Substitutions in an antibody Fv against a bacterial helix-turn-helix domain protein

The starting design was an antibody Fv that sat across a helix and the neighbouring loops of its target, a bacterial helix-turn-helix domain protein. All structures and outcomes described here were computed, not measured.

Target sequence: MAGIRAARLDRSPRLQRVLELLSDGRWYSTLDIVIGAGVCAVNSCIAELRANGIPVVCRRVGRERFEYRIGSSDGRA

Starting design: VH: QVQLVQSGAEVKKPGASVKVSCKGSGYTFTHTSIHWVRQAPGQRLEWIGEINPKDGTTRYNQKFKGRVTLTVDISASTAYMELSSLRSEDTAVYYCARDKKVIVFFDIWGQGTLVTVSS VL: DVVMTQSPLSLPVTPGEPASISCRSSQSLLGGLGLDSLNWYLQKPGQSPQLLIYGGKIRKSGVPDRFSGSGSGTDFTLKISRVEAEDVGVYYCMQALQYPFTFGQGTKVEIK

Binder residues are marked HC (heavy chain) or LC (light chain), and unmarked residues belong to the target. Numbering is sequential along each chain.

In CDR-H3, HC Val102 and HC Ile103 made main-chain hydrogen bonds with target Ser23, with HC Lys100 and HC Phe105 packed around it. HC His31 hydrogen-bonded to Arg26. In CDR-L1, LC Leu33 and LC Leu35 covered a hydrophobic patch formed by Ile54, Pro55 and Ile70. The framework residue LC Tyr54 lay on Leu19 and Glu20 of the helix, and CDR-L2 reached from Leu9 and Asp10 to Gln16 and Glu20.

Step 1. The LC Arg59Pro variant was predicted to bind more avidly than the starting design. In CDR-L2, the arginine had only grazed Gln16 and Glu20, whereas the proline rested against Asp10 and Gln16. LC Lys60 lost its salt bridge to Glu20, and HC Lys54 came near the similarly charged Arg26. The fit of a compact, rigid ring may have outweighed those costs. This variant became the parent sequence, the best so far and the base for further substitutions.

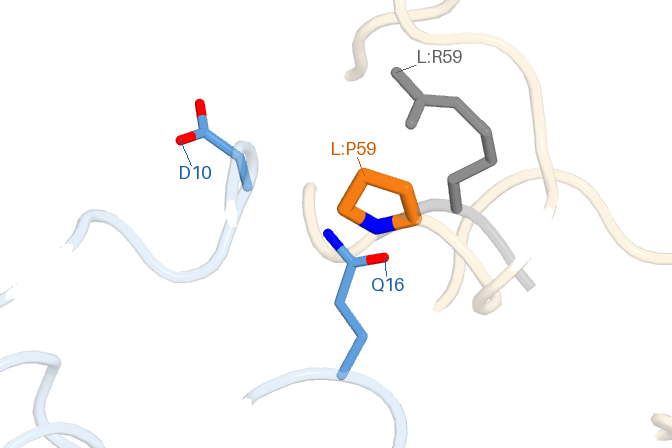
LC Arg59Pro beside Asp10 and Gln16, with the old side chain in gray, the new one in orange and target residues in blue. Here and below, any dashes link polar atoms that lie close in one sampled model; the description keeps to bonds found in a majority of the models.

Step 2. Relative to the parent sequence, HC His31Lys weakened the predicted association. The lysine in CDR-H1 still lay against Arg26 but lacked the histidine's hydrogen bond to it. That loss probably explained the decline, and the histidine was kept.

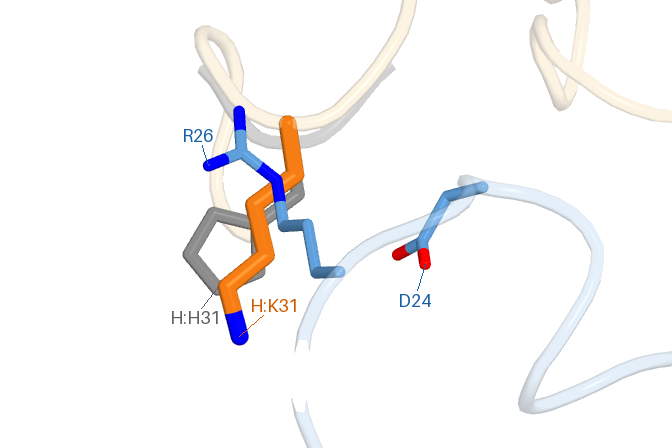
HC His31Lys with target Asp24 and Arg26.

Step 3. With LC Pro59Thr, the binder was expected to bind less tightly. The threonine gave up Asp10 and only brushed Gln16. Its neighbours LC Lys57, LC Ile58 and LC Lys60 gained packing on Asp10, Gln16 and Glu20, respectively, but this apparently could not replace the proline's fit or its restraint on the loop. The proline stayed.

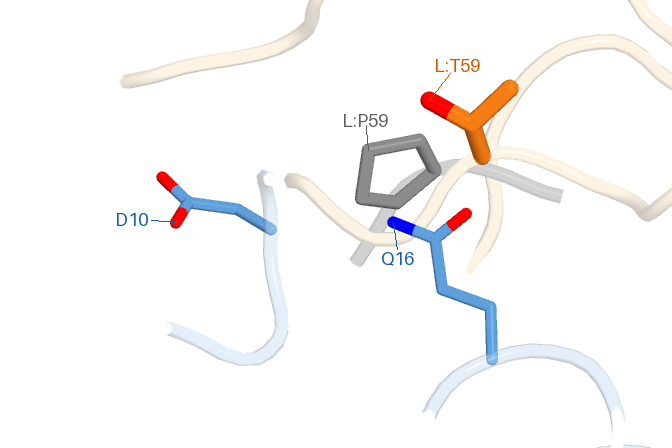
LC Pro59Thr with target Asp10 and Gln16.

Step 4. Given HC Phe105Arg and LC Tyr54Lys together, predicted binding dropped sharply. The phenylalanine had covered Ser23, and the tyrosine Leu19 and Glu20. The variant could not be placed reliably on the target, so there were no new contacts to read. Exchanging aromatic rings for flexible cations plausibly removed packing along the helix, though neither substitution could be blamed individually. Both were discarded.

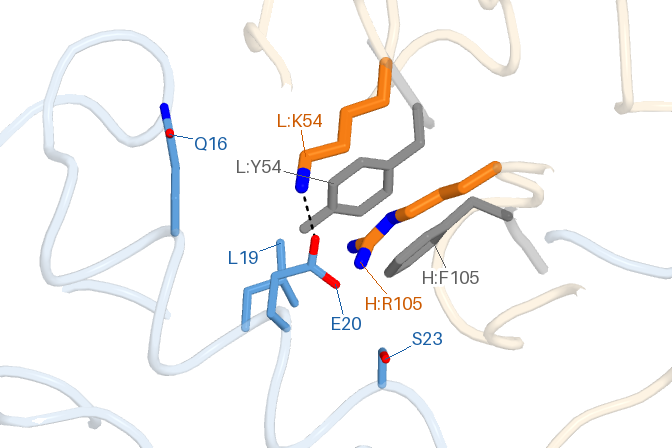
LC Tyr54Lys and HC Phe105Arg with target Gln16, Leu19, Glu20 and Ser23.

Step 5. Versus the parent sequence, LC Tyr54Gly was modelled to bind far worse. Again no dependable binding geometry emerged. Glycine left no side chain to cover Leu19 and Glu20, and this single substitution suggested that the framework position was an important part of the binding surface. The parent sequence was unchanged.

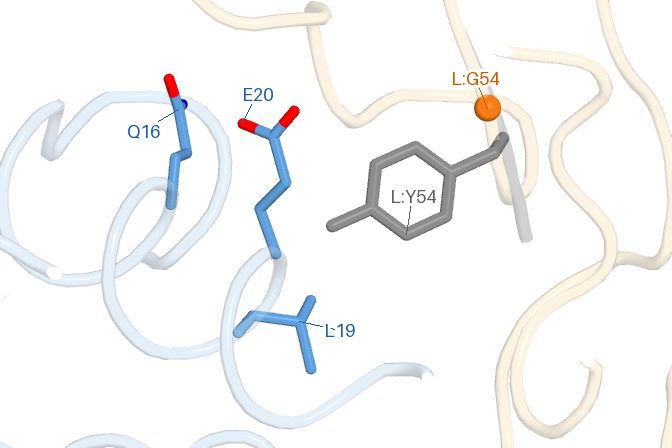
LC Tyr54Gly with target Gln16, Leu19 and Glu20.

Step 6. The variant with HC Ile103Val and LC Tyr54Asn was predicted to bind less avidly than the parent sequence. The valine kept its packing and main-chain hydrogen bond at Ser23 but no longer reached Leu19, and the asparagine found no lasting partner. LC Lys57 gained contact with Asp10. Both shorter side chains had withdrawn from Leu19, a likely cost that could not be divided between them, and neither was kept.

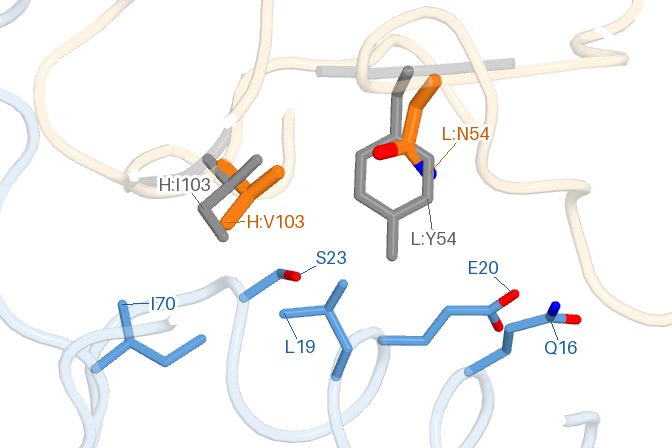
HC Ile103Val and LC Tyr54Asn with target Leu19, Glu20, Ser23 and Ile70.

Step 7. Relative to the parent sequence, HC His31Arg with LC Leu33Gln left the computed association essentially unaltered. The arginine lay against Arg26 without the former hydrogen bond, bringing positive charges together. The glutamine retained Pro55 and Ile70, presumably through its methylene groups, but let go of Ser72. The contacts did not explain why these changes cost so little. The pair was not carried forward.

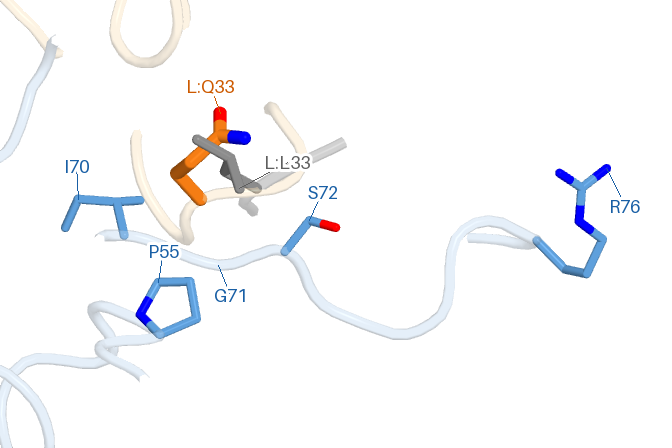
LC Leu33Gln with target Pro55, Ile70, Gly71 and Ser72.

Step 8. With HC Ile103Leu, the binder was expected to bind less tightly. The leucine preserved the main-chain bond to Ser23 and the packing on Leu19 and Ser23, and it even reached Ile70, so the contacts offered no clear reason. Since valine had fallen short of Leu19, the site may have preferred isoleucine's combination of length and β-branching. The isoleucine was retained.

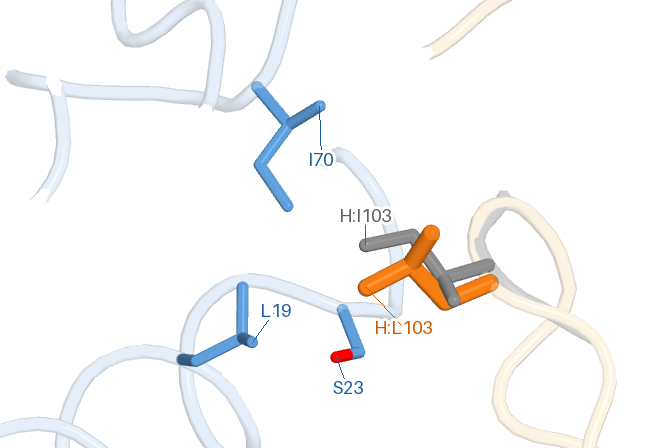
HC Ile103Leu with target Leu19, Ser23 and Ile70.

Step 9. Given HC Ile103Leu together with LC Leu33Asn, predicted binding fell far below that of the parent sequence. HC Leu103 held the isoleucine's contacts, but the asparagine merely skimmed Pro55, Gly71 and Ser73, where LC Leu33 had sat against Pro55, Ile70 and Ser72. The hydrogen bond from HC His31 to Arg26 also disappeared, as did a main-chain bond between HC Lys100 and Asp24. Comparison with step 8 pointed to the asparagine for the extra loss, probably because a short amide covered the hydrophobic patch poorly. Neither substitution was kept.

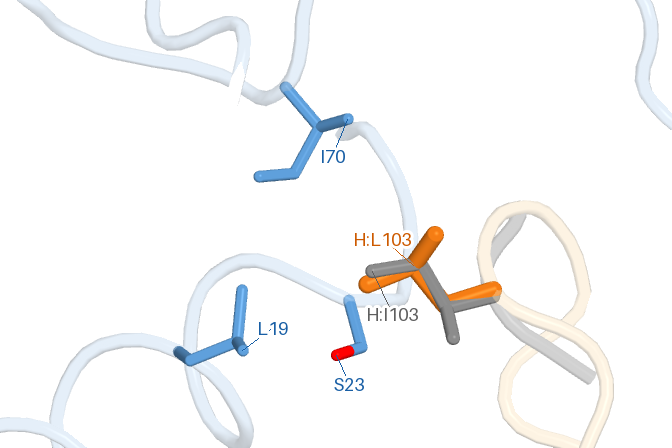
HC Ile103Leu among target Leu19, Ser23 and Ile70.

Step 10. Versus the parent sequence, HC Lys101Arg with LC Ser61Met was modelled to bind about equally well. The lysine had hardly met Ser23, while the arginine made a backbone hydrogen bond with Arg76. The methionine kept the backbone bond to Glu20 but traded the serine's side-chain bond for packing on Arg17 and Glu20. Elsewhere, LC Lys60 regained its salt bridge, HC Lys100 lost its bond to Asp24, and the CDR-L2 contacts with Asp10 shifted. Gains and losses seemed to cancel, and the parent sequence stood.

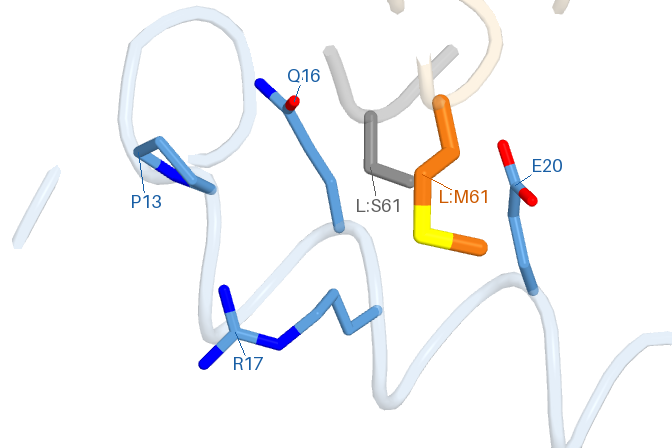
LC Ser61Met with target Pro13, Gln16, Arg17 and Glu20.

Step 11. The variant with HC Lys100Gly and LC Pro59Leu was predicted to bind far less avidly than the parent sequence. Its position on the target was too uncertain to interpret. The lysine had lain against Ser23 and hydrogen-bonded to the backbones of Glu20 and Asp24, while the proline had met Asp10 and Gln16. Adding a glycine and removing a proline could have loosened both loops, but their effects were not separated. The pair was dropped.

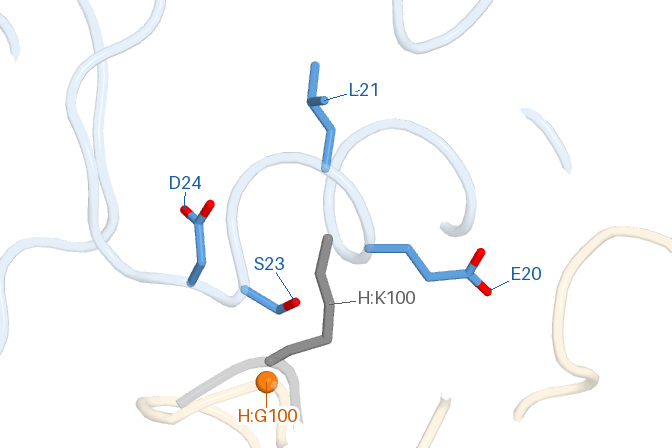
HC Lys100Gly with target Glu20, Leu21, Ser23 and Asp24.

Step 12. Relative to the parent sequence, HC Val102Leu with LC Tyr54Phe strengthened the predicted association. Like the valine, the leucine bonded to the Ser23 main chain and touched Asp24, Gly25 and Ile70. The phenylalanine remained on Leu19 and Glu20, and HC Lys100 lost its bond to Asp24, so the contacts alone did not account for the gain. A larger aliphatic group may have filled its space better, or the ring may have been easier to bury without a hydroxyl. Both substitutions entered the parent sequence.

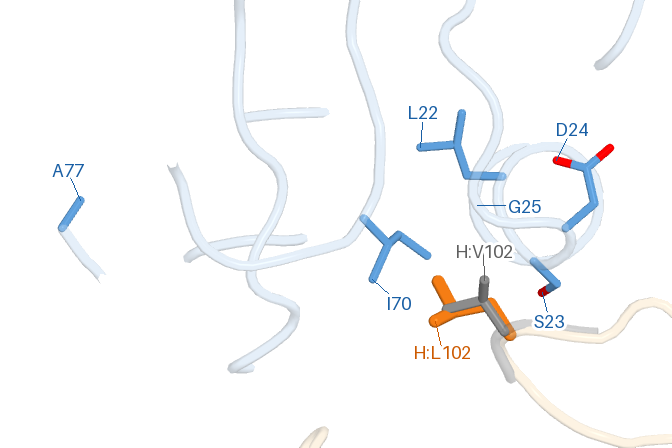
HC Val102Leu with target Ser23, Asp24, Gly25 and Ile70.

Step 13. With LC Leu33Tyr and LC Lys57Tyr, the binder was expected to bind more tightly. Where the leucine had touched Pro55 and Ile70, LC Tyr33 also spread over Ile54, Ser72 and Ser73 and hydrogen-bonded to the backbones of Gly71 and Ser73. LC Tyr57 lay on Asp10, as the lysine had. Meanwhile LC Leu35 left Ile54, LC Phe54 left Leu19 and LC Ile58 left Leu9. A ring over the hydrophobic patch with polar bonds at its rim was a plausible source of the gain, although neither tyrosine was tested alone. Both were carried forward.

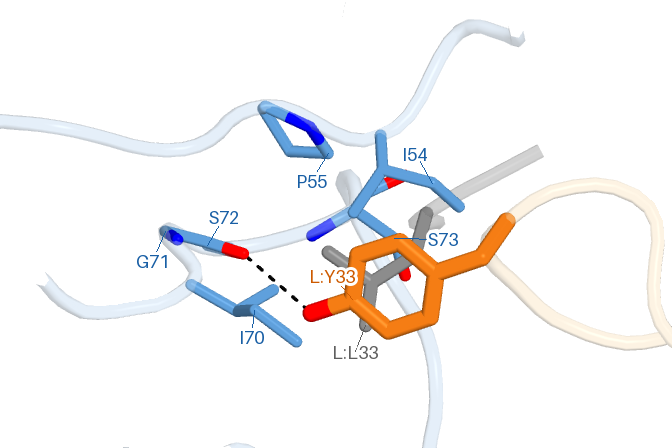
LC Leu33Tyr with target Ile54, Pro55, Ile70, Gly71, Ser72 and Ser73.

Step 14. Given LC Phe54Tyr, predicted binding dropped steeply. The ring's contact switched from Glu20 to Leu19, and LC Tyr33 lost Ser72. HC Lys100 and HC Phe105 gained contacts with Glu20, and LC Ile58 with Leu19, which made the size of the loss hard to explain. Tyrosine had served here in earlier parent sequences, so the cost of its hydroxyl may have depended on the surrounding substitutions. The phenylalanine stayed.

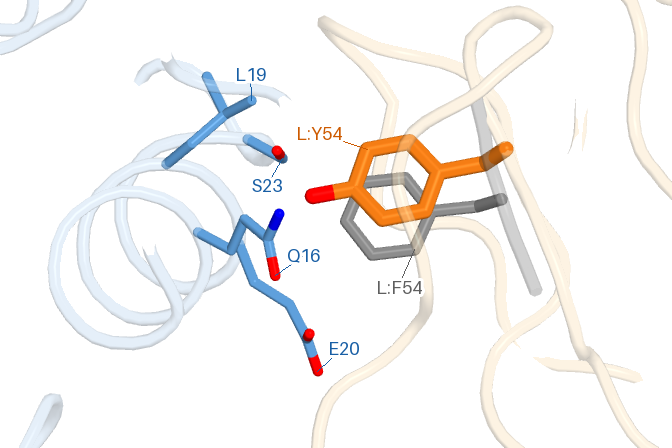
LC Phe54Tyr with target Gln16, Leu19, Glu20 and Ser23.

Step 15. Versus the parent sequence, LC Tyr33Gln with LC Ile58Tyr was modelled to bind far worse. The glutamine made only a backbone hydrogen bond with Ser73, abandoning the hydrophobic patch. LC Tyr58 extended beyond Gln16 to Leu9, Asp10 and Leu19. LC Phe54 also reached Leu19, while HC Ile103 lost it. Removing the CDR-L1 ring was a likely cost, but added bulk in CDR-L2 may also have disturbed the fit. Neither substitution was kept.

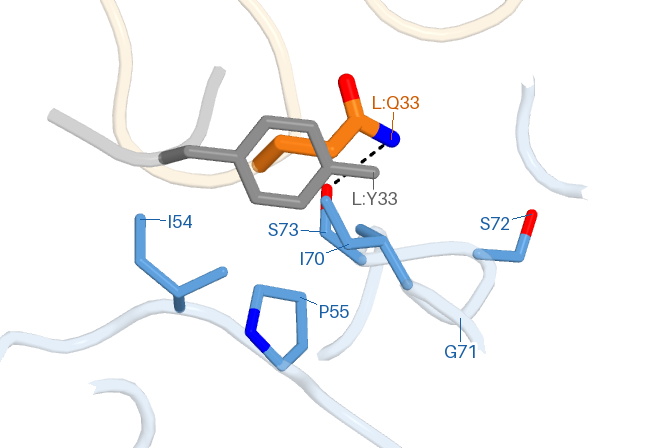
LC Tyr33Gln with target Ile54, Pro55, Ile70, Gly71, Ser72 and Ser73.

The best design overall came from step 13 and was predicted to bind far better than the start, with a confidently modelled interface. It carried HC Val102Leu, LC Leu33Tyr, LC Tyr54Phe, LC Lys57Tyr and LC Arg59Pro.

Final design: VH: QVQLVQSGAEVKKPGASVKVSCKGSGYTFTHTSIHWVRQAPGQRLEWIGEINPKDGTTRYNQKFKGRVTLTVDISASTAYMELSSLRSEDTAVYYCARDKKLIVFFDIWGQGTLVTVSS VL: DVVMTQSPLSLPVTPGEPASISCRSSQSLLGGYGLDSLNWYLQKPGQSPQLLIFGGYIPKSGVPDRFSGSGSGTDFTLKISRVEAEDVGVYYCMQALQYPFTFGQGTKVEIK

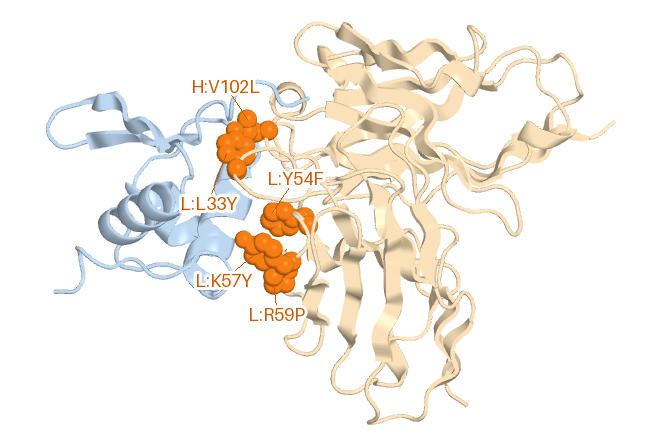
The whole final complex, with the target in pale blue, the binder in pale orange and side chains that differ from the start as orange spheres.

On the heavy chain, the predictions favored a CDR-H3 main chain paired with target Ser23, with HC Leu102 against Asp24, Gly25 and Ile70, and HC Ile103 reaching Leu19. HC Lys100 and HC Phe105 flanked this anchor, although each was only ever replaced as part of a pair. HC His31 supplied a hydrogen bond to Arg26 that neither lysine nor arginine reproduced.

On the light chain, they favored LC Tyr33 across the Ile54, Pro55 and Ile70 patch, bonded to the adjacent loop backbone, and the hydroxyl-free ring of LC Phe54 against the helix. In CDR-L2, LC Tyr57, LC Ile58 and LC Ser61 met Asp10, Gln16 and Glu20, respectively. LC Pro59 was preferred to arginine or threonine, perhaps for loop shape, since it was not among the final contacts.

The predictions argued against small or charged replacements for the aromatic rings, a short amide at LC position 33, and even a conservative exchange of HC Ile103. Added contacts alone were an unreliable guide to better predicted binding.